# Side-chain swaps in a minibinder against a Rap1a immunity protein domain

Target sequence: MVTRRRSSLAFALATALILCSGEAFSEDVFNGNRMYNLCTTGKSNPAVKSHATTYVSGVLNTLQLVQSSKSFPKLVCLPDGVTYEQAVDIFCKYLEQNPEQRSKNSAILIVASLARAFPCPN

Starting binder sequence: SLEEEIEEVDKEMDKIIEKLKNDKEGLKILKKFVEDADNSAETLDELLDYLKENYKDDEKTQEAVKKIEDNPYFFQMVQLKMIGIGILIVFN

Here is the predicted structure of the unmutated complex.
Amino acid sequence: MVTRRRSSLAFALATALILCSGEAFSEDVFNGNRMYNLCTTGKSNPAVKSHATTYVSGVLNTLQLVQSSKSFPKLVCLPDGVTYEQAVDIFCKYLEQNPEQRSKNSAILIVASLARAFPCPN
Amino acid sequence: SLEEEIEEVDKEMDKIIEKLKNDKEGLKILKKFVEDADNSAETLDELLDYLKENYKDDEKTQEAVKKIEDNPYFFQMVQLKMIGIGILIVFN
């Protein structure tokens, strides 16, 4: 009985290590699938929603800095009053509606979804 | 001046981008800046090689390509620009 429990525990631990190692290295790029999971979990978990909002705000703050350069195209022009939580909602809806895009880089998808919602004038 | 060189490189790249939008193989490279965004430096090298081979008679293009290859500042500036351009092409 003790030997069987020890063998079963060792087998379970080895199986878990193999699964964790494979999954961790197979998803090196932070992509829209990982962000979509934050979007869905964040509907009922304020800490997860805050994490997603922080990530999106970091991307948008960097974009605003970068697109102030004349050599970079203006992609997103946020109207007054748009909040980062609203921006997250737009991004999460884009991921919901476009599952075929989720394998792309998450920063690309954030910028693309907000560029469609808030384009810059020509 | 450095400001004049930045503007000249930027203007010439805009002209090159418009030419590449009408060039099926060129357009594929432009889209790759978004589709393979984590390797954008390698994609820019591919673009510059493509321009050298396929736009040989375009002296302004060849002049811009050489400036970008030879100056890491211009290389990185154009690398970042092309990611933004790729987003516009693929998603708009």
């Amino acid at each position: 009985m003790v030997t069987r429990r020890r063998s079963s525990l060792a087998f379970a631990l080895a199986t878990a290590l193999i699964l964790c190692s494979g999954e961790a290295f197979s998803e090196d790029v932070f992509n829209g699938n990982r962000m979509y999971n934050l979007c869905t979990t964040g509907k009922s978990n304020p800490a997860v929603k805050s994490h997603a909002t922080t990530y999106v705000s970091g991307v948008l703050n960097t974009l605003q800095l970068v697109q102030s350069s004349k050599s970079f195209p203006k992609l997103v022009c946020l109207p007054d009053g748009v909040t980062y939580e609203q921006a997250v909602d737009i991004f999460c809806k884009y991921l919901e509606q476009n599952p075929e895009q989720r394998s792309k880089n998450s920063a690309i998808l954030i910028v693309a979804s907000l560029a469609r919602a808030f384009p810059c004038p020509n | 001046s450095l400001e004049e060189e930045i503007e000249e490189v930027d203007k010439e790249m805009d002209k090159i981008i418009e030419k590449l939008k009408n060039d099926k193989e060129g357009l594929k490279i432009l889209k790759k800046f978004v589709e393979d965004a984590d390797n954008s430096a390698e994609t820019l090298d591919e673009l510059l090689d493509y321009l050298k081979e396929n736009y040989k008679d375009d002296e302004k293009t060849q002049e811009a390509v050489k400036k970008i290859e030879d100056n890491p500042y211009f290389f990185q500036m154009v690398q970042l620009k092309m990611i933004g351009i790729g987003i516009l092409i693929v998603f708009n």

The target was a Rap1a immunity protein domain-containing protein from Methylocystis echinoides. The site combined loops, including the stretch from Ser71 to Leu75 and the arginine-rich amino terminus, with a helical face running from Ile108 to Arg116. All structures and binding effects described here came from computation, and none was measured.

The binder was a helical protein of 92 residues, initially without a reliably predicted binding position. Each variant was built on and compared with the template, the best design up to that point.

## 1. Position 38

Swapping aspartate 38 to glycine in the binder was predicted to weaken binding. The swap traded a charged loop residue for a flexible one. Neither design docked convincingly, so contacts could not explain the result, and the starting design remained the template.

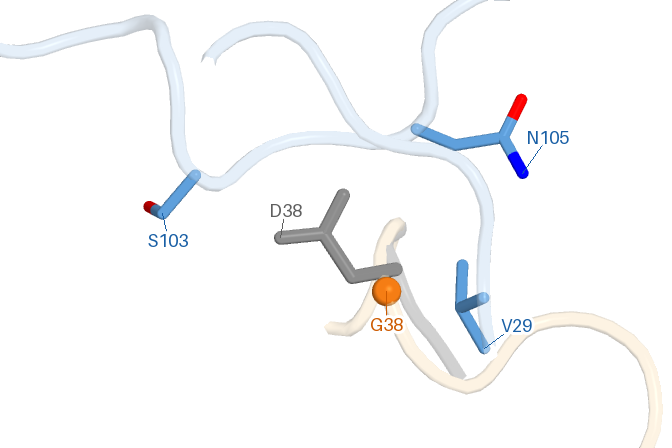
Aspartate 38 to glycine near target Val29, Ser103 and Asn105, with the old binder laid onto the new pose (old side chain gray, new one orange, target residues blue). Dashes in these pictures mark polar contacts in a single prediction; only those that persist from model to model count as bonds in the text.

## 2. Position 80

Leucine 80 to aspartate made the binder a worse predicted partner for the target. It put a charge in place of a hydrophobic side chain in the binder's fifth helix, but again neither model was reliable enough to show why this mattered. The swap was dropped.

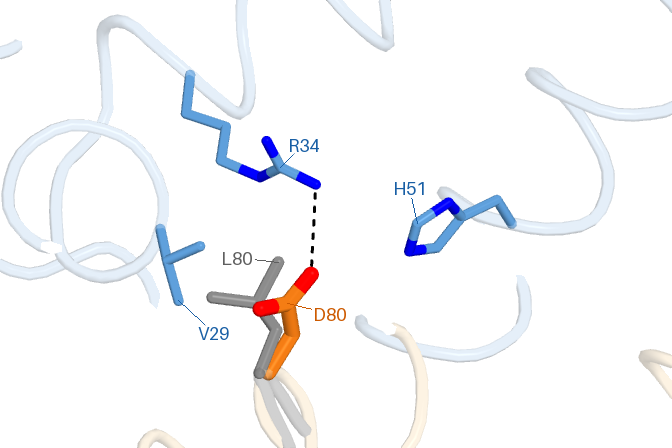
Leucine 80 to aspartate near target Val29, Arg34 and His51, with the old binder laid onto the new pose.

## 3. Positions 34 and 91

The predicted effect of valine 34 to proline with phenylalanine 91 to tyrosine was an improvement, and this variant became the template.

A credible complex now appeared. Binder Tyr91, in the fifth helix, lay against target Ile108 and Ala112 and hydrogen-bonded to Gln101, while its backbone bonded to Arg116. Tyrosine adds a hydroxyl to the aromatic ring, which plausibly suited this mix of oily and polar neighbours. Binder Pro34, in the second helix, only grazed target Ile108. The two contributions were not separated.

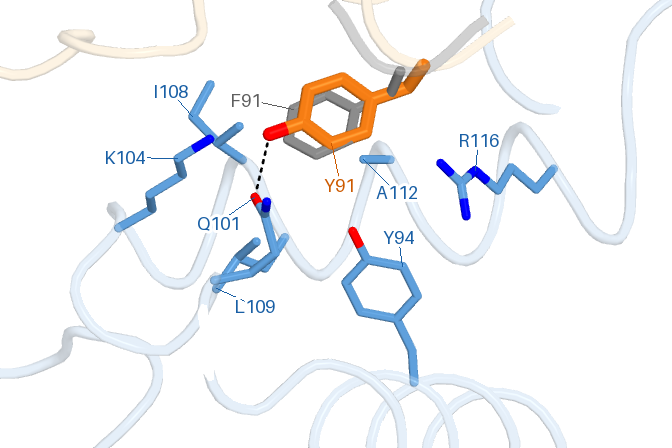
Phenylalanine 91 to tyrosine among target Gln101, Lys104, Ile108, Ala112 and Arg116.

## 4. Positions 72, 77 and 88

For proline 72 to aspartate, methionine 77 to lysine and leucine 88 to lysine, the predicted outcome was a gain of affinity. All three fifth-helix swaps were carried forward.

Binder Leu88 had rested on target Pro73 and Leu75, and lysine, with its long hydrocarbon stem, kept the Leu75 contact. Position 72 stayed clear of the target and position 77 still just brushed Ser71. As the binder shifted, its Leu80 left target Val66, its Tyr91 settled against Arg116, and its Asn92 hydrogen-bonded to the backbone of Ala115. Better seating of the binder's carboxyl end may explain the gain.

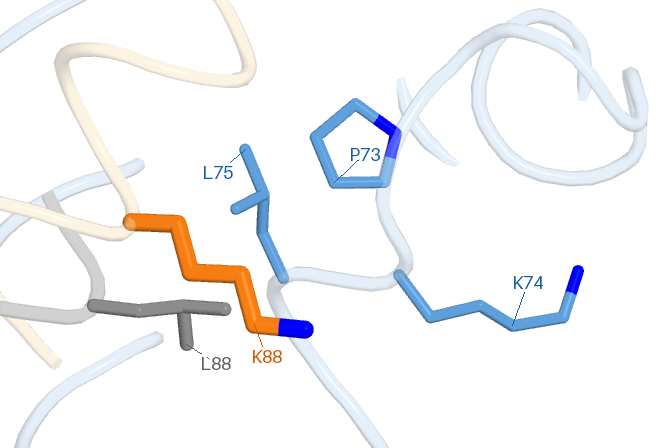
Leucine 88 to lysine beside target Pro73, Lys74 and Leu75.

## 5. Position 37

With alanine 37 changed to lysine, the binder was expected to hold the target far more loosely. Its loop residue Ala37 had nestled against target Ile108, whereas lysine found no lasting contact. Binder Asp38 lost its hydrogen bond to target Asn105, and the Tyr91–Arg116 and Asn92–Ala115 binder–target contacts disappeared. A long, charged chain probably fitted poorly where a methyl group had met a hydrophobic surface. The template was kept.

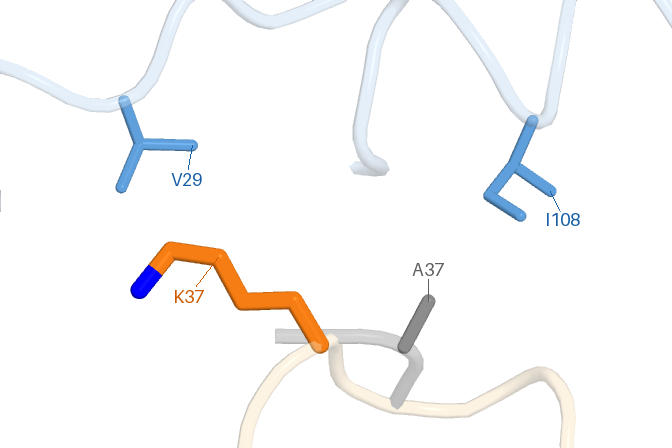
Alanine 37 to lysine near target Val29 and Ile108.

## 6. Positions 7, 37 and 77

Glutamate 7 to aspartate, alanine 37 to proline and lysine 77 to leucine were predicted to weaken binding greatly, and were discarded. No dependable docking remained. Of the original binder residues, only Ala37 had made a substantial contact, with target Ile108. Proline could have distorted its loop, although the other swaps may have contributed.

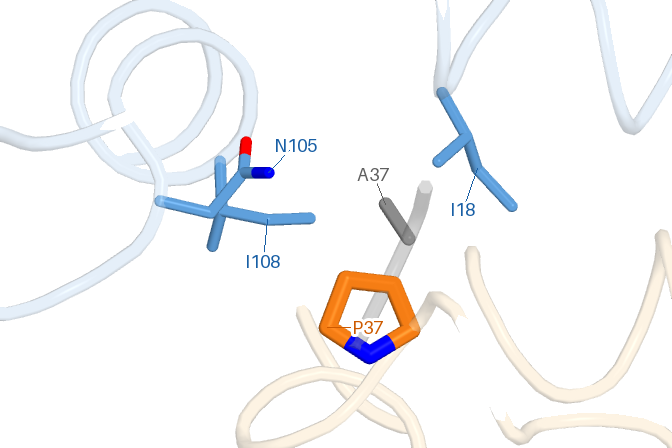
Alanine 37 to proline near target Ile18, Asn105 and Ile108.

## 7. Positions 34, 72, 73 and 77

Proline 34 to valine, aspartate 72 to proline, tyrosine 73 to isoleucine and lysine 77 to methionine made the modelled binding much worse. Three of these undid earlier swaps. Locally, little changed: binder residue 34 still skimmed target Ile108, residue 77 lost its faint touch on Ser71, and the others stayed unengaged. Yet binder Tyr91 and Asn92 again let go of target Arg116 and Ala115, suggesting an indirect effect on seating. The template stood.

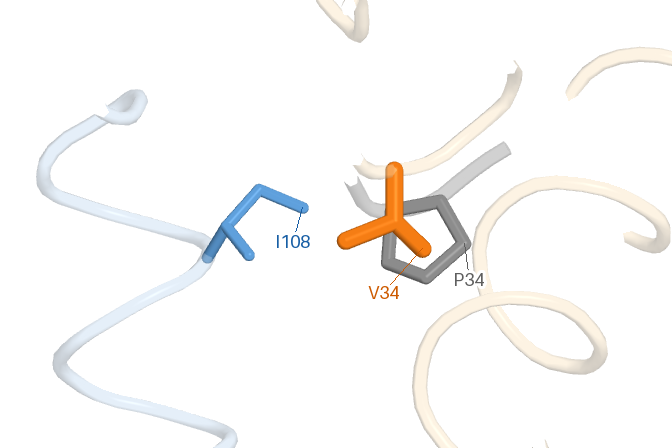
Proline 34 to valine beside target Ile108.

## 8. Position 84

Judged against the template, glycine 84 to tyrosine brought a large predicted reduction in binding and was rejected.

Binder Gly84, in the fifth helix, had lightly touched target Phe72, Pro73 and Leu75. Tyrosine packed against these and against Leu63, Val66 and Gln67, hydrogen-bonding to Gln67 and the Pro73 backbone. Binder Lys81 also reached target Phe72. However, binder Tyr91 and Asn92 lost their holds on target Arg116 and Ala115. The ring may have acted as a wedge, gaining local contacts at the expense of the helix's end.

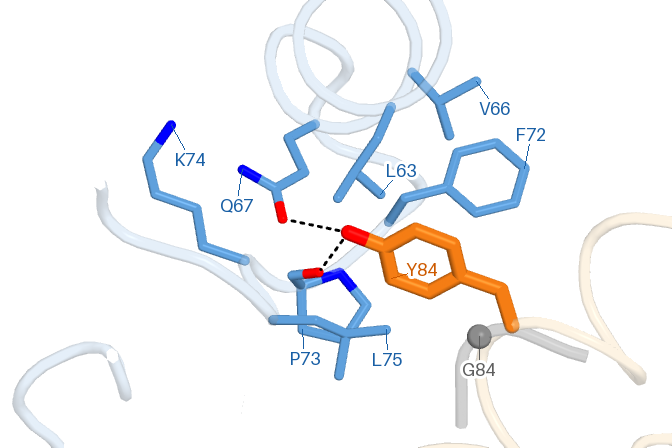
Glycine 84 to tyrosine among target Leu63, Val66, Gln67, Phe72, Pro73 and Leu75.

## 9. Position 49

For aspartate 49 to glutamine, the prediction was essentially no change in affinity. Neither side chain engaged the target from this third-helix position, so the lost charge apparently mattered little. Binder Leu80 regained target Val66 without evident benefit, and the template was retained.

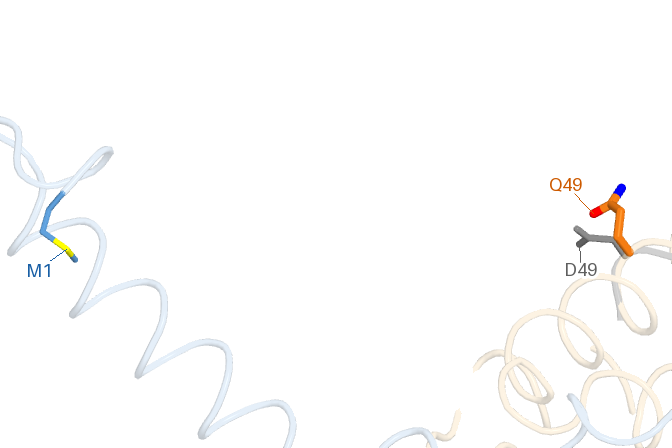
Aspartate 49 to glutamine near target Met1.

## 10. Positions 23, 49 and 74

With aspartate 23 to glutamate, aspartate 49 to glutamate and phenylalanine 74 to leucine, the binder was expected to bind about as before. All three swaps preserved chemical character and lay off the interface. Binder Leu80 gained target Val66 while Tyr91 lost its packing on Arg116, so that loss alone was not necessarily costly. None of the swaps was kept.

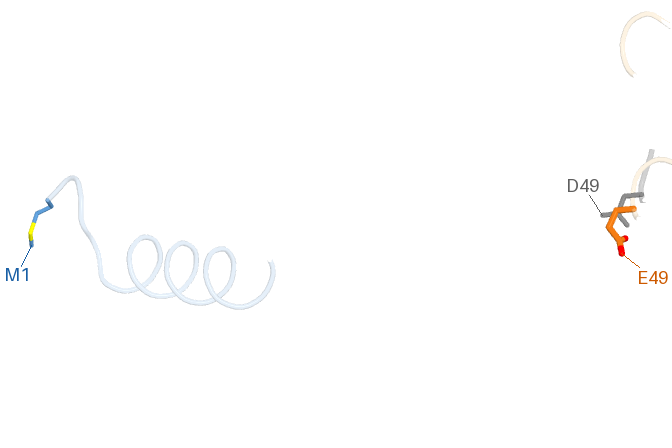
Aspartate 49 to glutamate near target Met1.

## 11. Position 85

Isoleucine 85 to tryptophan in the binder was predicted to strengthen binding, and it entered the template. Both side chains lay on target Pro73 from the fifth helix, but a broad aromatic face is well suited to stacking on a proline ring, which may account for the gain. Binder Lys88 also acquired a hydrogen bond to the target's Lys74 backbone. The improvement came despite binder Ile87 leaving target Ile108 and Tyr91 losing a hydrogen bond it had been making to Lys104.

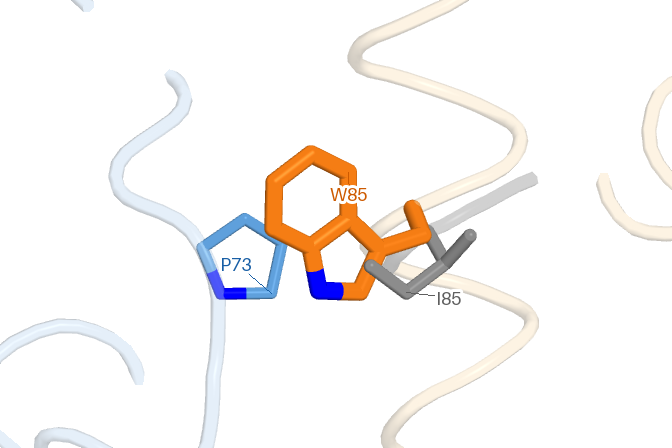
Isoleucine 85 to tryptophan beside target Pro73.

## 12. Positions 10 and 88

Aspartate 10 to tyrosine with lysine 88 to tyrosine made predicted binding far poorer, and neither was retained. Binder Asp10, in the first helix, had rested on target Ser71, while Lys88 had bonded to the Lys74 backbone and lain along Leu75. The variant had no trustworthy placement. Either rigid ring might have crowded this target loop, and tyrosine could hardly copy lysine's flexible reach.

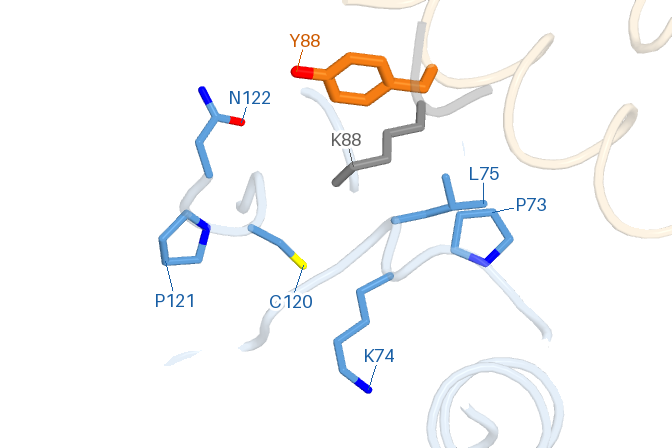
Lysine 88 to tyrosine near target Pro73, Lys74, Leu75 and Cys120.

## 13. Positions 6, 30, 43 and 74

The computed effect of isoleucine 6 to threonine, leucine 30 to methionine, threonine 43 to isoleucine and phenylalanine 74 to leucine was an improvement, giving a new template. None of these positions, spread over four helices, held a steady contact before or after. Binder Tyr91 recovered its hydrogen bond to target Lys104. Adjusted packing within the binder was a possible cause, but the contacts did not establish it.

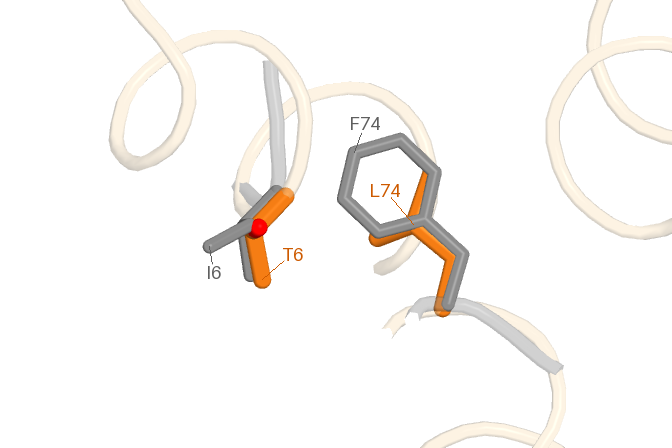
Isoleucine 6 to threonine and phenylalanine 74 to leucine, with the old binder laid onto the new pose and no target residue close enough to draw.

## 14. Positions 72, 75, 88 and 92

For aspartate 72 to proline, phenylalanine 75 to tyrosine, lysine 88 to isoleucine and asparagine 92 to glutamine, the predicted outcome was a large loss of affinity. The template was unchanged.

In the template, binder Asp72 and Phe75 lay against target Arg4 and Arg5, and both contacts vanished as the binder moved. Binder Ile88 packed on target Pro73 and Leu75 but could not supply lysine's hydrogen bond. Binder Asn92 had bonded to the target's Ala115 backbone and rested on Pro119, whereas the longer glutamine merely brushed them and Leu75. Binder Ile87 regained target Ile108, but added hydrophobic contact apparently did not compensate.

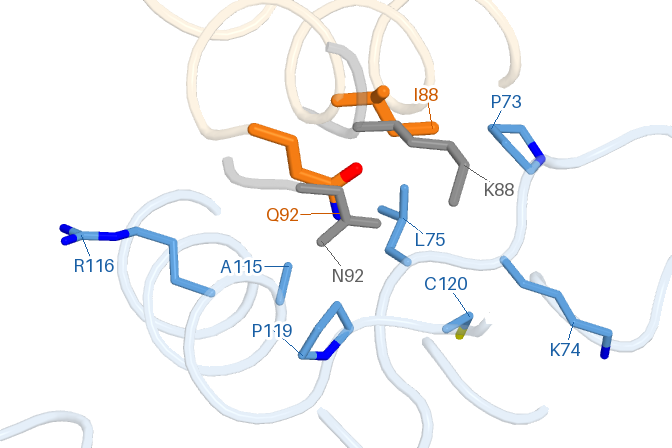
Lysine 88 to isoleucine and asparagine 92 to glutamine near target Pro73, Lys74, Leu75, Ala115 and Pro119.

## 15. Positions 80, 84 and 91

With leucine 80 to tryptophan, glycine 84 to tyrosine and tyrosine 91 to methionine, the binder was expected to bind much more loosely, and the set was abandoned. No reliable complex formed. Binder Leu80 had packed on target Phe72, and Tyr91 on Ala112 and Arg116. Methionine lacked both that ring and the hydroxyl that reached target Lys104. Tyrosine at binder position 84 had already been very costly alone, however, so the other swaps could not be judged separately.

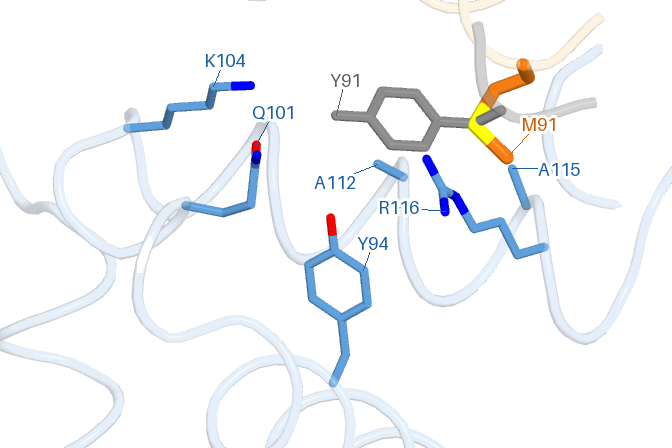
Tyrosine 91 to methionine among target Lys104, Ala112, Ala115 and Arg116.

## 16. Positions 45, 75 and 85

Aspartate 45 to glutamate, phenylalanine 75 to tyrosine and tryptophan 85 to isoleucine were predicted to weaken binding, and were not kept. Binder Asp45, in the third helix, had formed a salt bridge with target Arg5, against which Phe75 also packed. The binder shifted and both contacts were lost, despite the conservative chemistry. Binder Ile85 still met target Pro73, but it reversed an earlier gain and could itself explain the decline.

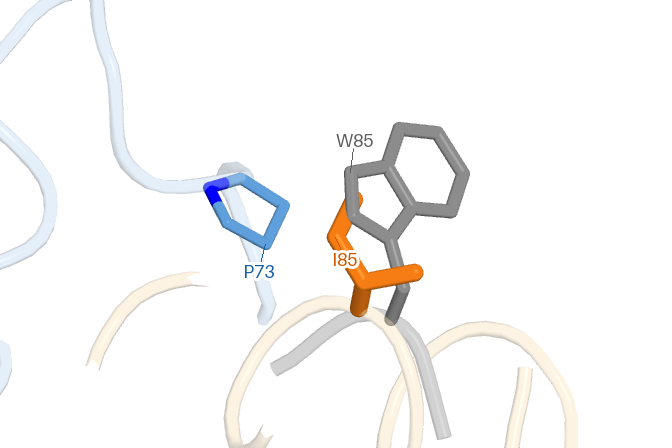
Tryptophan 85 to isoleucine beside target Pro73.

## 17. Position 10

Aspartate 10 to proline made the modelled binding worse, so aspartate stayed. Binder Asp10 had packed against target Ser71 and hydrogen-bonded to it, while proline scarcely reached it. The binder moved, and its Tyr91 lost the bond to target Lys104. Both the missing carboxylate and proline's tendency to disrupt helices were plausible causes.

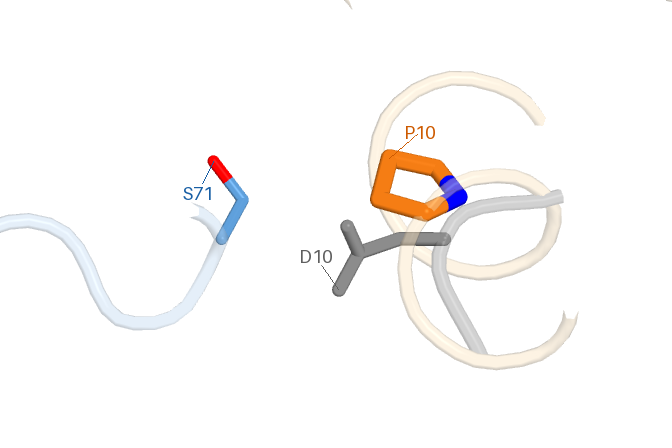
Aspartate 10 to proline beside target Ser71.

## 18. Positions 75 and 81

Relative to the template, phenylalanine 75 to threonine with lysine 81 to histidine gave a predicted reduction in binding, and both were set aside. Binder His81 kept lysine's hydrogen bond to the target's Ser71 backbone, added one to its side chain, and packed on Ser71 and Phe72. But the small Thr75 lost target Arg5, the binder shifted, and its Tyr91 parted from Lys104. Losing an aromatic face beside arginine may have outweighed the new contacts.

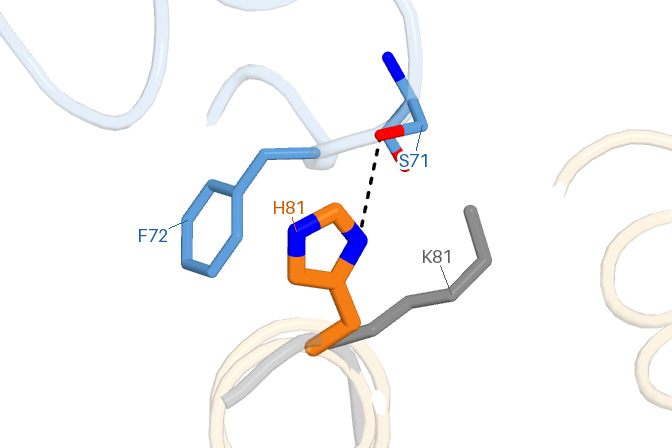
Lysine 81 to histidine beside target Ser71 and Phe72.

## 19. Positions 87, 88 and 91

For isoleucine 87, lysine 88 and tyrosine 91, each swapped to aspartate, the prediction was a large loss of affinity, and the template stood. Binder Ile87 had packed on target Leu75 and Val111, Lys88 on Leu75, and Tyr91 on Ala112 and Arg116. With short carboxylates in their place, no convincing complex remained. Charges probably suited this largely hydrophobic patch poorly, even with lysine and arginine nearby.

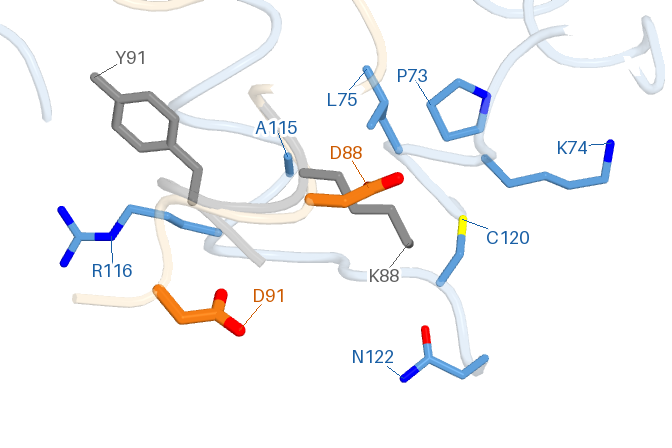
Tyrosine 91 and lysine 88 to aspartate near target Lys74, Leu75, Ala115 and Arg116, with the variant laid onto the earlier design's pose.

## The best design

Variant 13, which included the swaps from variants 3, 4 and 11, was the best overall. It was predicted to bind far better than the starting design, through a confidently modelled interface.

Final binder sequence: SLEEETEEVDKEMDKIIEKLKNDKEGLKIMKKFPEDADNSAEILDELLDYLKENYKDDEKTQEAVKKIEDNDYLFQKVQLKMIGWGIKIVYN

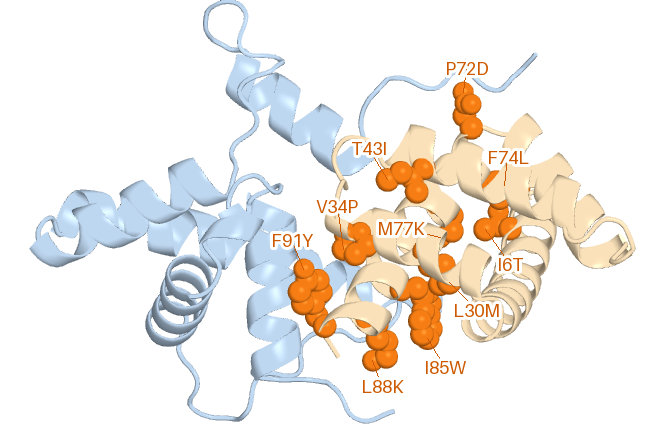
The whole final complex, with the target pale blue, the binder pale orange and side chains that differ from the start as orange spheres.

## What the target wants from a binder

The predictions favored a helix laid across the target's Ser71–Leu75 loop and neighbouring helical face. On it, the best-supported choices were tryptophan at binder position 85, over target Pro73, and glycine rather than a bulky ring at 84. Hydrophobic Leu80 and Ile87 met target Phe72, Leu75 and Val111, while Lys81 and Lys88 reached the loop's backbone. At the far end, Tyr91 combined packing on target Ala112 and Arg116 with a hydrogen bond to Lys104, and Asn92 bonded to the Ala115 backbone.

Around this core, the models favored a small binder residue at 37 against target Ile108 and a hydrogen-bonding one at 10 beside Ser71. Binder Glu35 formed a salt bridge with target Lys104, and Asp38 bonded to Asn105. Binder Asp45, Asp72 and Phe75 offered acidic and aromatic partners to target Arg4 and Arg5, though they were only ever changed alongside other residues.

The predictions argued against lysine at binder position 37, proline at 10, tyrosine at 84 and a cluster of acids at 87, 88 and 91. They also warned against gaining local contacts at the cost of the binder's seating elsewhere.